# Changing a minibinder against a Bacillales (2Fe-2S)-binding protein

Our target was a (2Fe-2S)-binding protein from Bacillales.

Target sequence: MPTITYLTSGKSIEVGTEANLLRTSIRHGGEVPFKCGGGLCGTCRVKVVEGRENLSKVMRKEVDRIGREQIEEGYRLACQTFVNGDVTLVWGTDAESLPQPASSTRLANGRESAQPLSR

Starting binder: MDHPSIDDRIQDFIFDQMNRFQNYIEDYIKRLLGGGGGDIDDRIPDIIADIVEPFLKFILEILDRLD

Every structure and outcome here is a computed prediction, plausible but untested by experiment.

## Round 1

We begin on the binder's first helix, with F to Y at position 15 and D to Y at position 16. F15 had rested against the target's R23, I26 and G37, while D16 formed a salt bridge with that same arginine. This form was predicted to perform worse than the starting design, which remained the current lead. The variant could not be placed reliably, so we can only suspect the lost charge or a poorly accommodated hydroxyl.

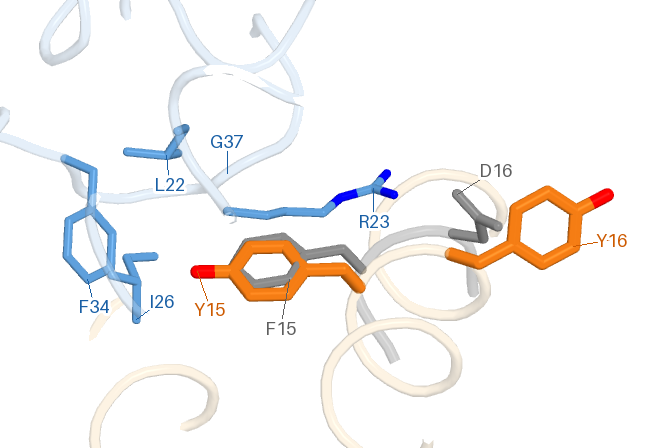
F to Y at position 15 and D to Y at position 16, with old side chains in gray, new ones in orange, and target residues including R23, I26 and G37 in blue. Each close-up shows one of several predicted models, with close polar atoms joined by dashes; only those that persist from model to model count as bonds in the text.

## Round 2

Next came P to I at position 4, N to S at 19, A to L at 49 and E to L at 53. P4 had no regular partner. N19 had hydrogen-bonded to the target's Q80 and G37 backbone, A49 nestled against target C36 and C41, and E53 lay along target K35. Set against the current lead, predicted binding was inferior. No dependable placement emerged, though leucine may have crowded alanine's site.

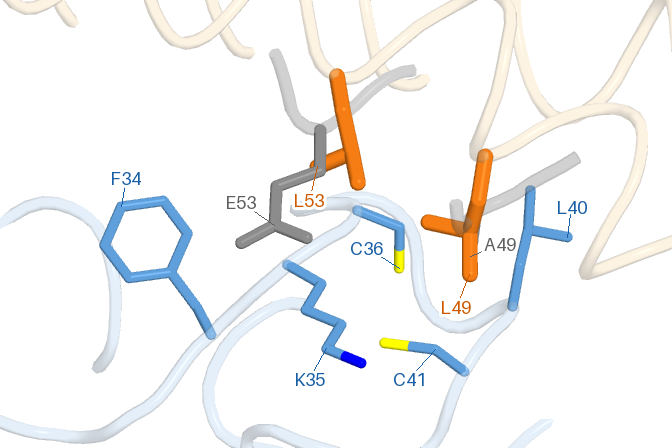
A to L at position 49 and E to L at position 53, beside target K35, C36 and C41.

## Round 3

Now take N to Q at position 19, D to T at 46 and L to W at 56. On the target, N19 had met G37 and Q80, D46 had paired with R65, and L56 had leaned on F34. In the predictions, this set likely tied on binding. Q19 kept the bond to target Q80, and W56 added one to the target's C36 backbone. T46 let go of target R65, but binder E26 picked it up, so gains and losses may have cancelled.

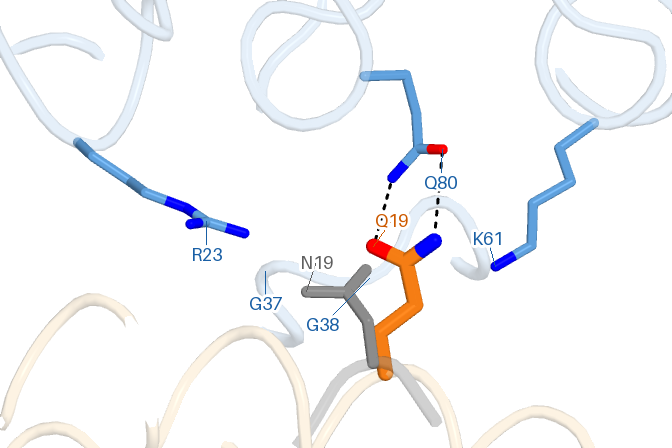
N to Q at position 19, near target G37, G38 and Q80.

## Round 4

Here we had D to K at position 7, which had grazed target R27, and K to I at position 57, which lay against target F34. The computed outcome for target engagement was no change. K7 found no lasting partner, while I57 still covered the aromatic ring, suggesting that either side chain's hydrocarbon would serve.

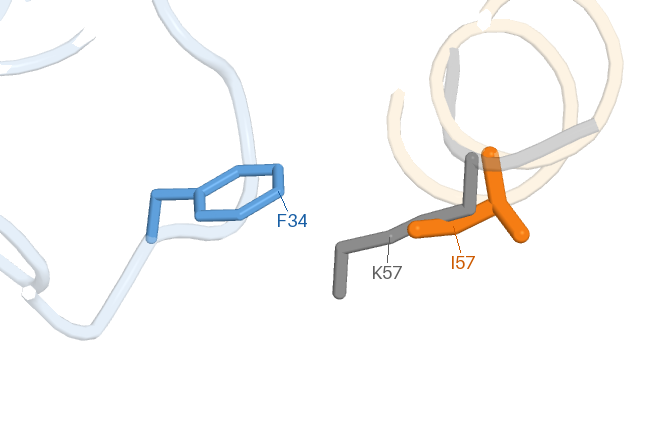
K to I at position 57, beside target F34.

## Round 5

This round combined N to D at position 23, D to K at 42 and D to S at 50. N23 had hydrogen-bonded to target K61, D42 had no stable contact, and D50 had paired with target K35. The call on predicted binding was neutral. D23 made a salt bridge with target K61, S50 lost its partner, and K42 skimmed target R65. Perhaps the new charge pair simply offset the lost one.

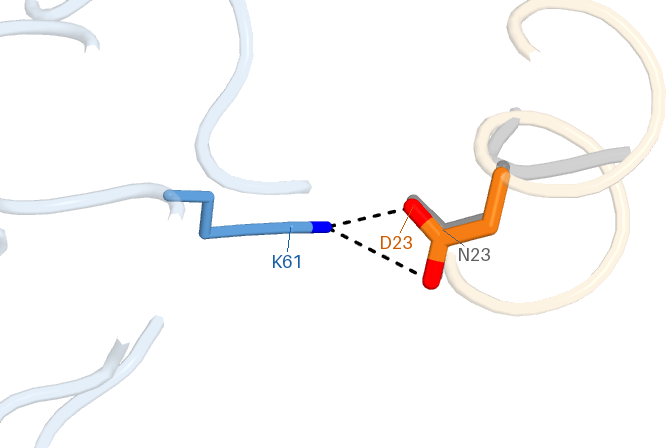
N to D at position 23, beside target K61.

## Round 6

Consider D to P at position 7, Q to N at 22 and V to M at 52. D7 and V52 had brushed target R27 and C36, respectively. Q22 had touched target L40 and bonded to the C36 backbone. Next to the current lead, the variant was predicted to bind equally well. The shorter N22 lost that bond and P7 made no lasting contact, but M52 settled against target C36, possibly compensating.

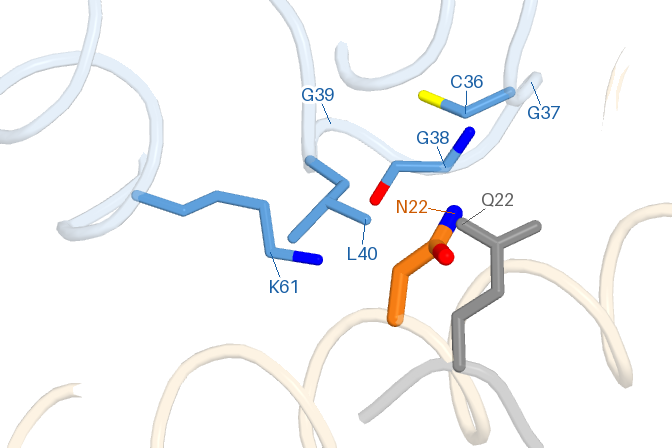
Q to N at position 22, near target C36, G38 and L40.

## Round 7

Then came D to V at position 7 and P to K at position 45. D7 had only just reached target R27, and P45 had sat against target L40. This form was predicted to perform far better, and it became the current lead.

V7 now lay against target R27, and K45 kept the leucine contact. Binder S5 and Q11 also gained hydrogen bonds, to target R27 and the R23 backbone respectively. Valine may have suited the arginine's hydrocarbon stem, and removing proline may have steadied the binder's second helix, but we cannot divide the credit.

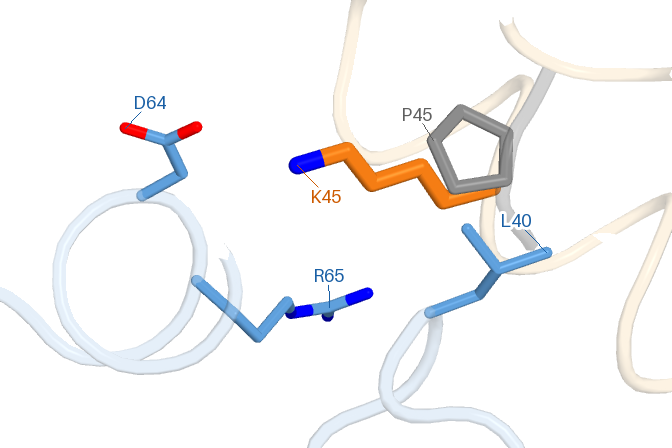
P to K at position 45, near target L40, D64 and R65.

## Round 8

We turn to V to L at position 7, D to W at 12 and N to S at 19. On the target, V7 had touched R27, D12 had paired with R23, and N19 had engaged G37, G38 and Q80. Compared with the current lead, modelled binding was inferior. W12 spread across target N20, R23 and F82, but L7 lost contact and S19 made no hydrogen bonds. The added surface apparently could not repay those losses.

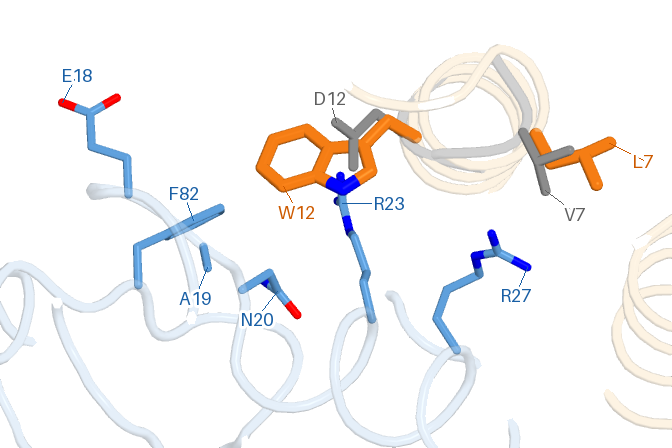
D to W at position 12 and V to L at position 7, near target N20, R23, R27 and F82.

## Round 9

What about D to E at position 12 and E to D at position 53? D12 had formed a salt bridge with target R23, and E53 had rested on target K35. This pair likely lost on predicted binding. D53 retained its contact, whereas E12 scarcely met the arginine. Both charges were preserved, so side-chain length probably mattered.

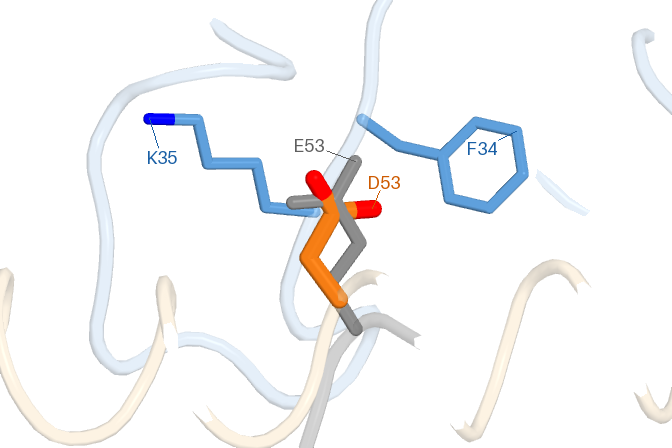
E to D at position 53, beside target F34 and K35.

## Round 10

The changes here were F to I at position 15, N to T at 19 and L to Q at 56. On the target, F15 had covered R23, I26 and G37, N19 had bonded to G37 and Q80, and L56 had met F34. The predicted outcome for engagement was a large loss. I15 kept only target R23, T19 lost the hydrogen bonds, and Q56 traded the ring for a bond to the target's C36 backbone. Reduced hydrophobic cover plausibly contributed.

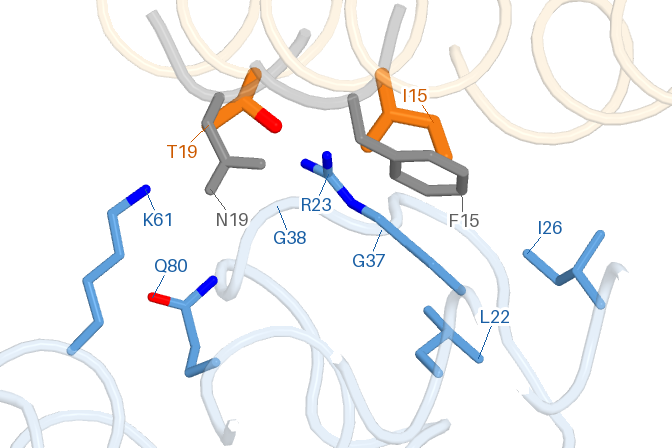
N to T at position 19 and F to I at position 15, near target R23, I26, G37 and Q80.

## Round 11

Next were D to P at position 2, N to E at 19 and N to D at 23. D2 had no regular partner, N19 had bonded to target G37 and Q80, and N23 to target K61. The call on predicted binding was favorable, making this the current lead.

Both new acids formed salt bridges with target K61, and E19 still bonded to target Q80, while P2 stayed free. Charge pairing may have helped, although D23 had also appeared in a tie.

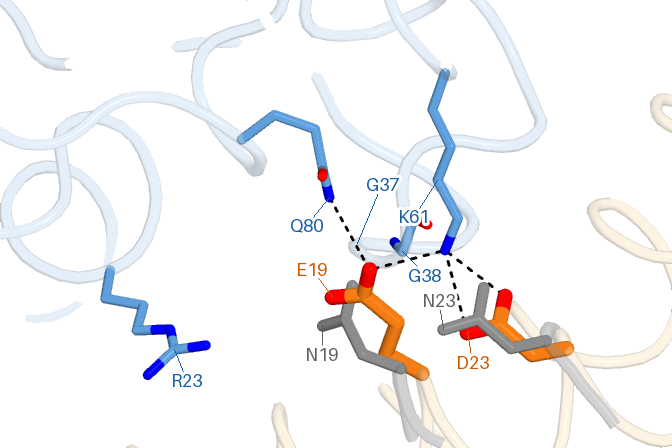
N to E at position 19 and N to D at position 23, near target G38, K61 and Q80.

## Round 12

Now consider Q to R at position 11, Q to R at 22 and D to S at 46. The glutamines had bonded to the target backbone at R23 and C36, respectively, and D46 had paired with target R65. Beside the current lead, this variant was expected to bind far worse. Those interactions disappeared. R22 found the target's G38 backbone but sat close to its K61, and R11 grazed target R27, so repulsion between positive charges was a plausible cause.

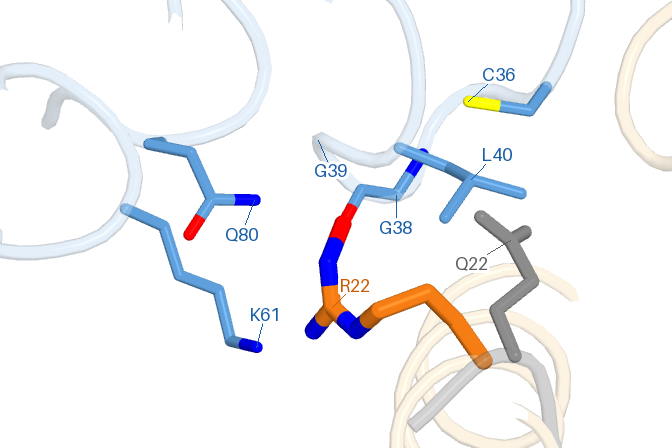
Q to R at position 22, near target C36, G38, L40 and K61.

## Round 13

This round paired D to M at position 8 with A to V at position 49. D8 had made a salt bridge with target R27, and A49 had fitted against target C36 and C41. The form was predicted to perform far worse than the current lead. M8 touched the arginine without pairing its charge. V49 additionally reached target K35 and L40, while binder D50 and D67 lost their salt bridges. Extra bulk may have disturbed the fit even as it added contacts.

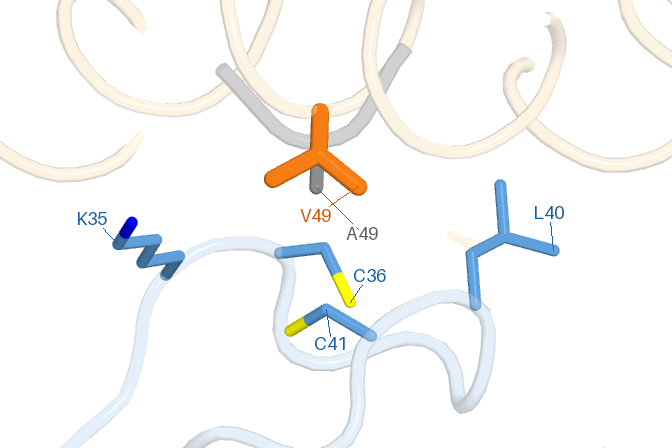
A to V at position 49, among target K35, C36, L40 and C41.

## Round 14

Then we had Q to M at position 11, E to N at 19 and D to K at 42. Q11 had bonded to the target's R23 backbone, E19 had paired with target K61, and D42 by now paired with target R65. Set against the current lead, computed binding was inferior. M11 lay across target R23, I26 and R27, and N19 regained the target's G37 backbone. The lost glutamine bond and salt bridges may have outweighed these gains.

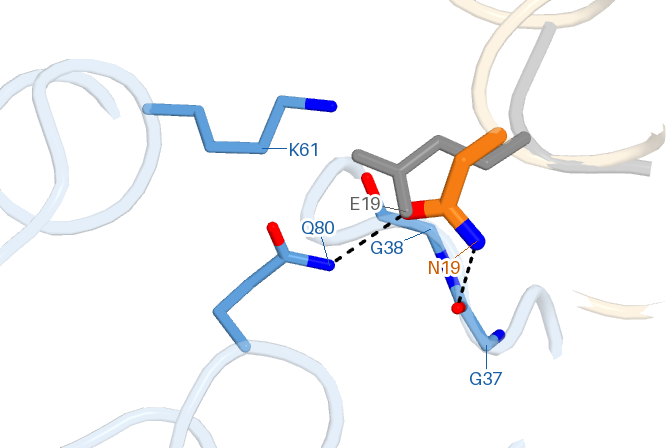
E to N at position 19, near target G37, K61 and Q80.

## Round 15

Take M to S at position 1, E to Q at 19, G to P at 38 and D to E at 39. Binder M1 and G38 had no lasting contacts. E19 had engaged target G38, K61 and Q80, and D39 had sat against target D64. This set likely won on predicted binding and became the current lead.

Q19 kept target G38 and Q80 without the salt bridge, S1 brushed target E14, and P38 stayed free. E39 no longer sat against the target's aspartate, so relief of repulsion was one possible explanation.

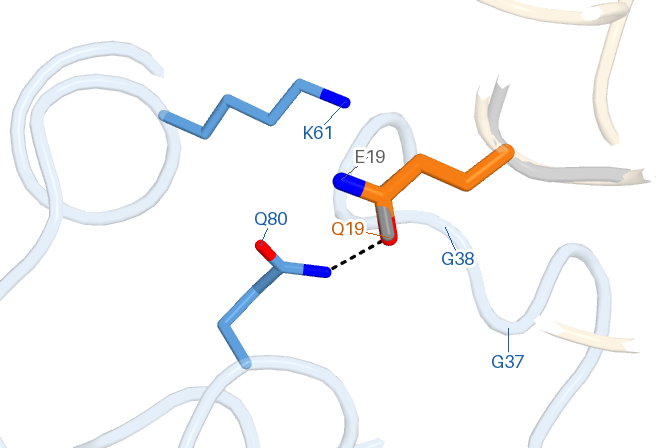
E to Q at position 19, near target G38, K61 and Q80.

## Round 16

Here came S to Q at position 5 and D to E at position 42. S5 had hydrogen-bonded to target R27, and D42 had rested against target R65. The predicted outcome for engagement was essentially no change. Q5 lost the bond and E42 only skimmed target D64 and R65, suggesting that the old contacts were dispensable.

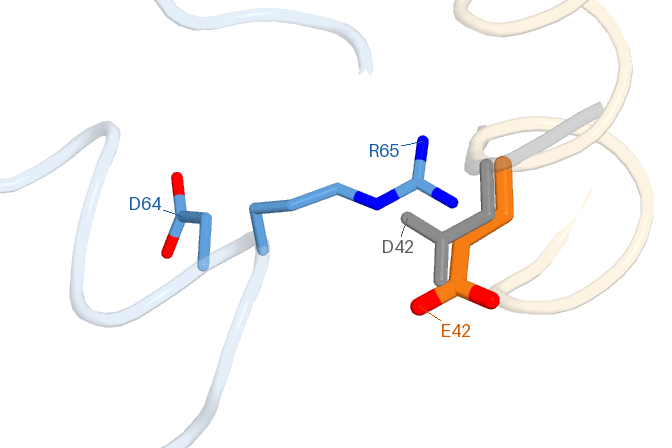
D to E at position 42, beside target D64 and R65.

## Round 17

We move to D to L at position 12, E to K at 26 and L to V at 56. On the target, D12 had paired with R23, E26 had grazed L40, and L56 had leaned on F34. The call on predicted binding was strongly unfavorable. Each new side chain lay against its predecessor's partner, but target R23 lost its salt bridges to binder positions 12 and 16. That unpaired charge may explain part of the loss.

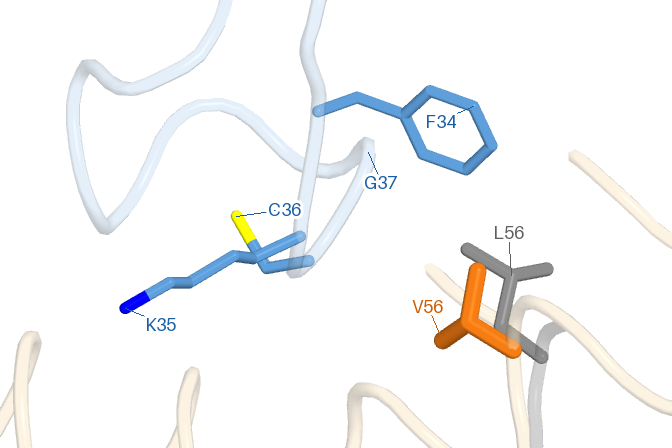
L to V at position 56, near target F34 and C36.

## Round 18

This round joined P to D at position 2, K to Y at 45, A to H at 49 and L to F at 56. On the target, P2 had come to touch M1, K45 met L40, A49 met C36 and C41, and L56 met F34. Next to the current lead, the variant was predicted to bind far worse. Y45 added target R65 and F56 added target C36, but H49 kept only target C41 and D2 nearly lost contact. Binder Q22, D42 and D46 also lost interactions, perhaps because the larger rings displaced the helices.

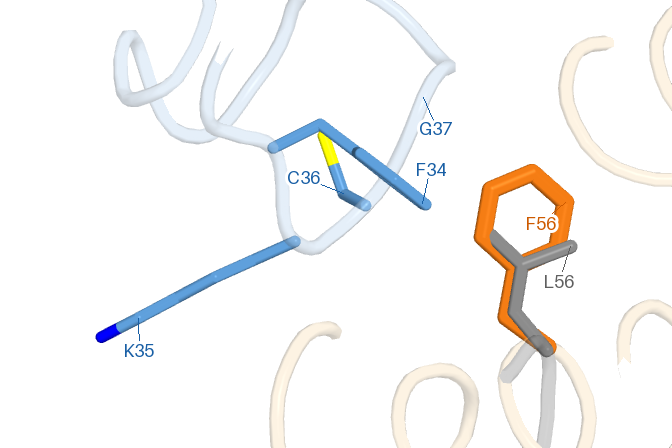
L to F at position 56, near target F34 and C36.

## What this target wants from a binder

The best design came from round 15 and was predicted to bind far better than the start. It carried V7 and K45 from round 7, P2 and D23 from round 11, and S1, Q19, P38 and E39 from round 15.

Final binder: SPHPSIVDRIQDFIFDQMQRFQDYIEDYIKRLLGGGGPEIDDRIKDIIADIVEPFLKFILEILDRLD

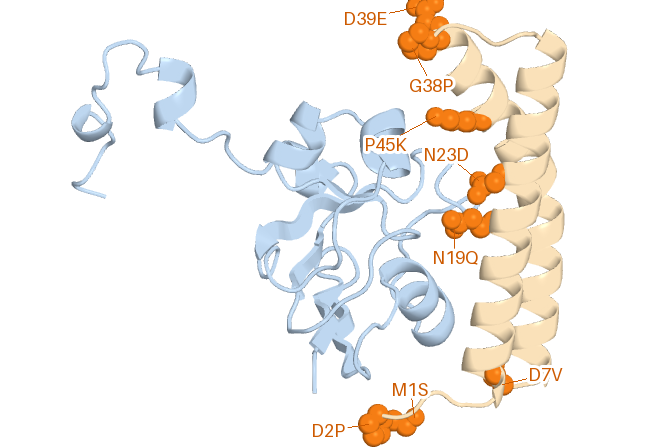
The final complex, with the target in pale blue, the binder in pale orange, and side chains that differ from the start as orange spheres.

So what should we take away? Changes always came in groups, so each lesson is an inference. The predictions favored binder acids facing the target's positive charges: D8 at R27, D12 and D16 at R23, and possibly D23 at K61. They also favored binder glutamines at 11 and 22 for bonding to the target backbone, though asparagine was tolerated at 22. Position 19 did best with glutamine or glutamate reaching target Q80.

For nonpolar contact, they favored binder V7 against target R27, F15 against target I26, and a small alanine at 49 against the target's cysteines. Binder K45 and I48 covered target L40, while binder L56 and L60 covered target F34, although 48 and 60 were never varied.

The predictions argued against enlarging binder position 49, replacing D12 or F15, shortening position 19 to serine or threonine, and putting arginine at 11 or 22, beside the target's own positive charges.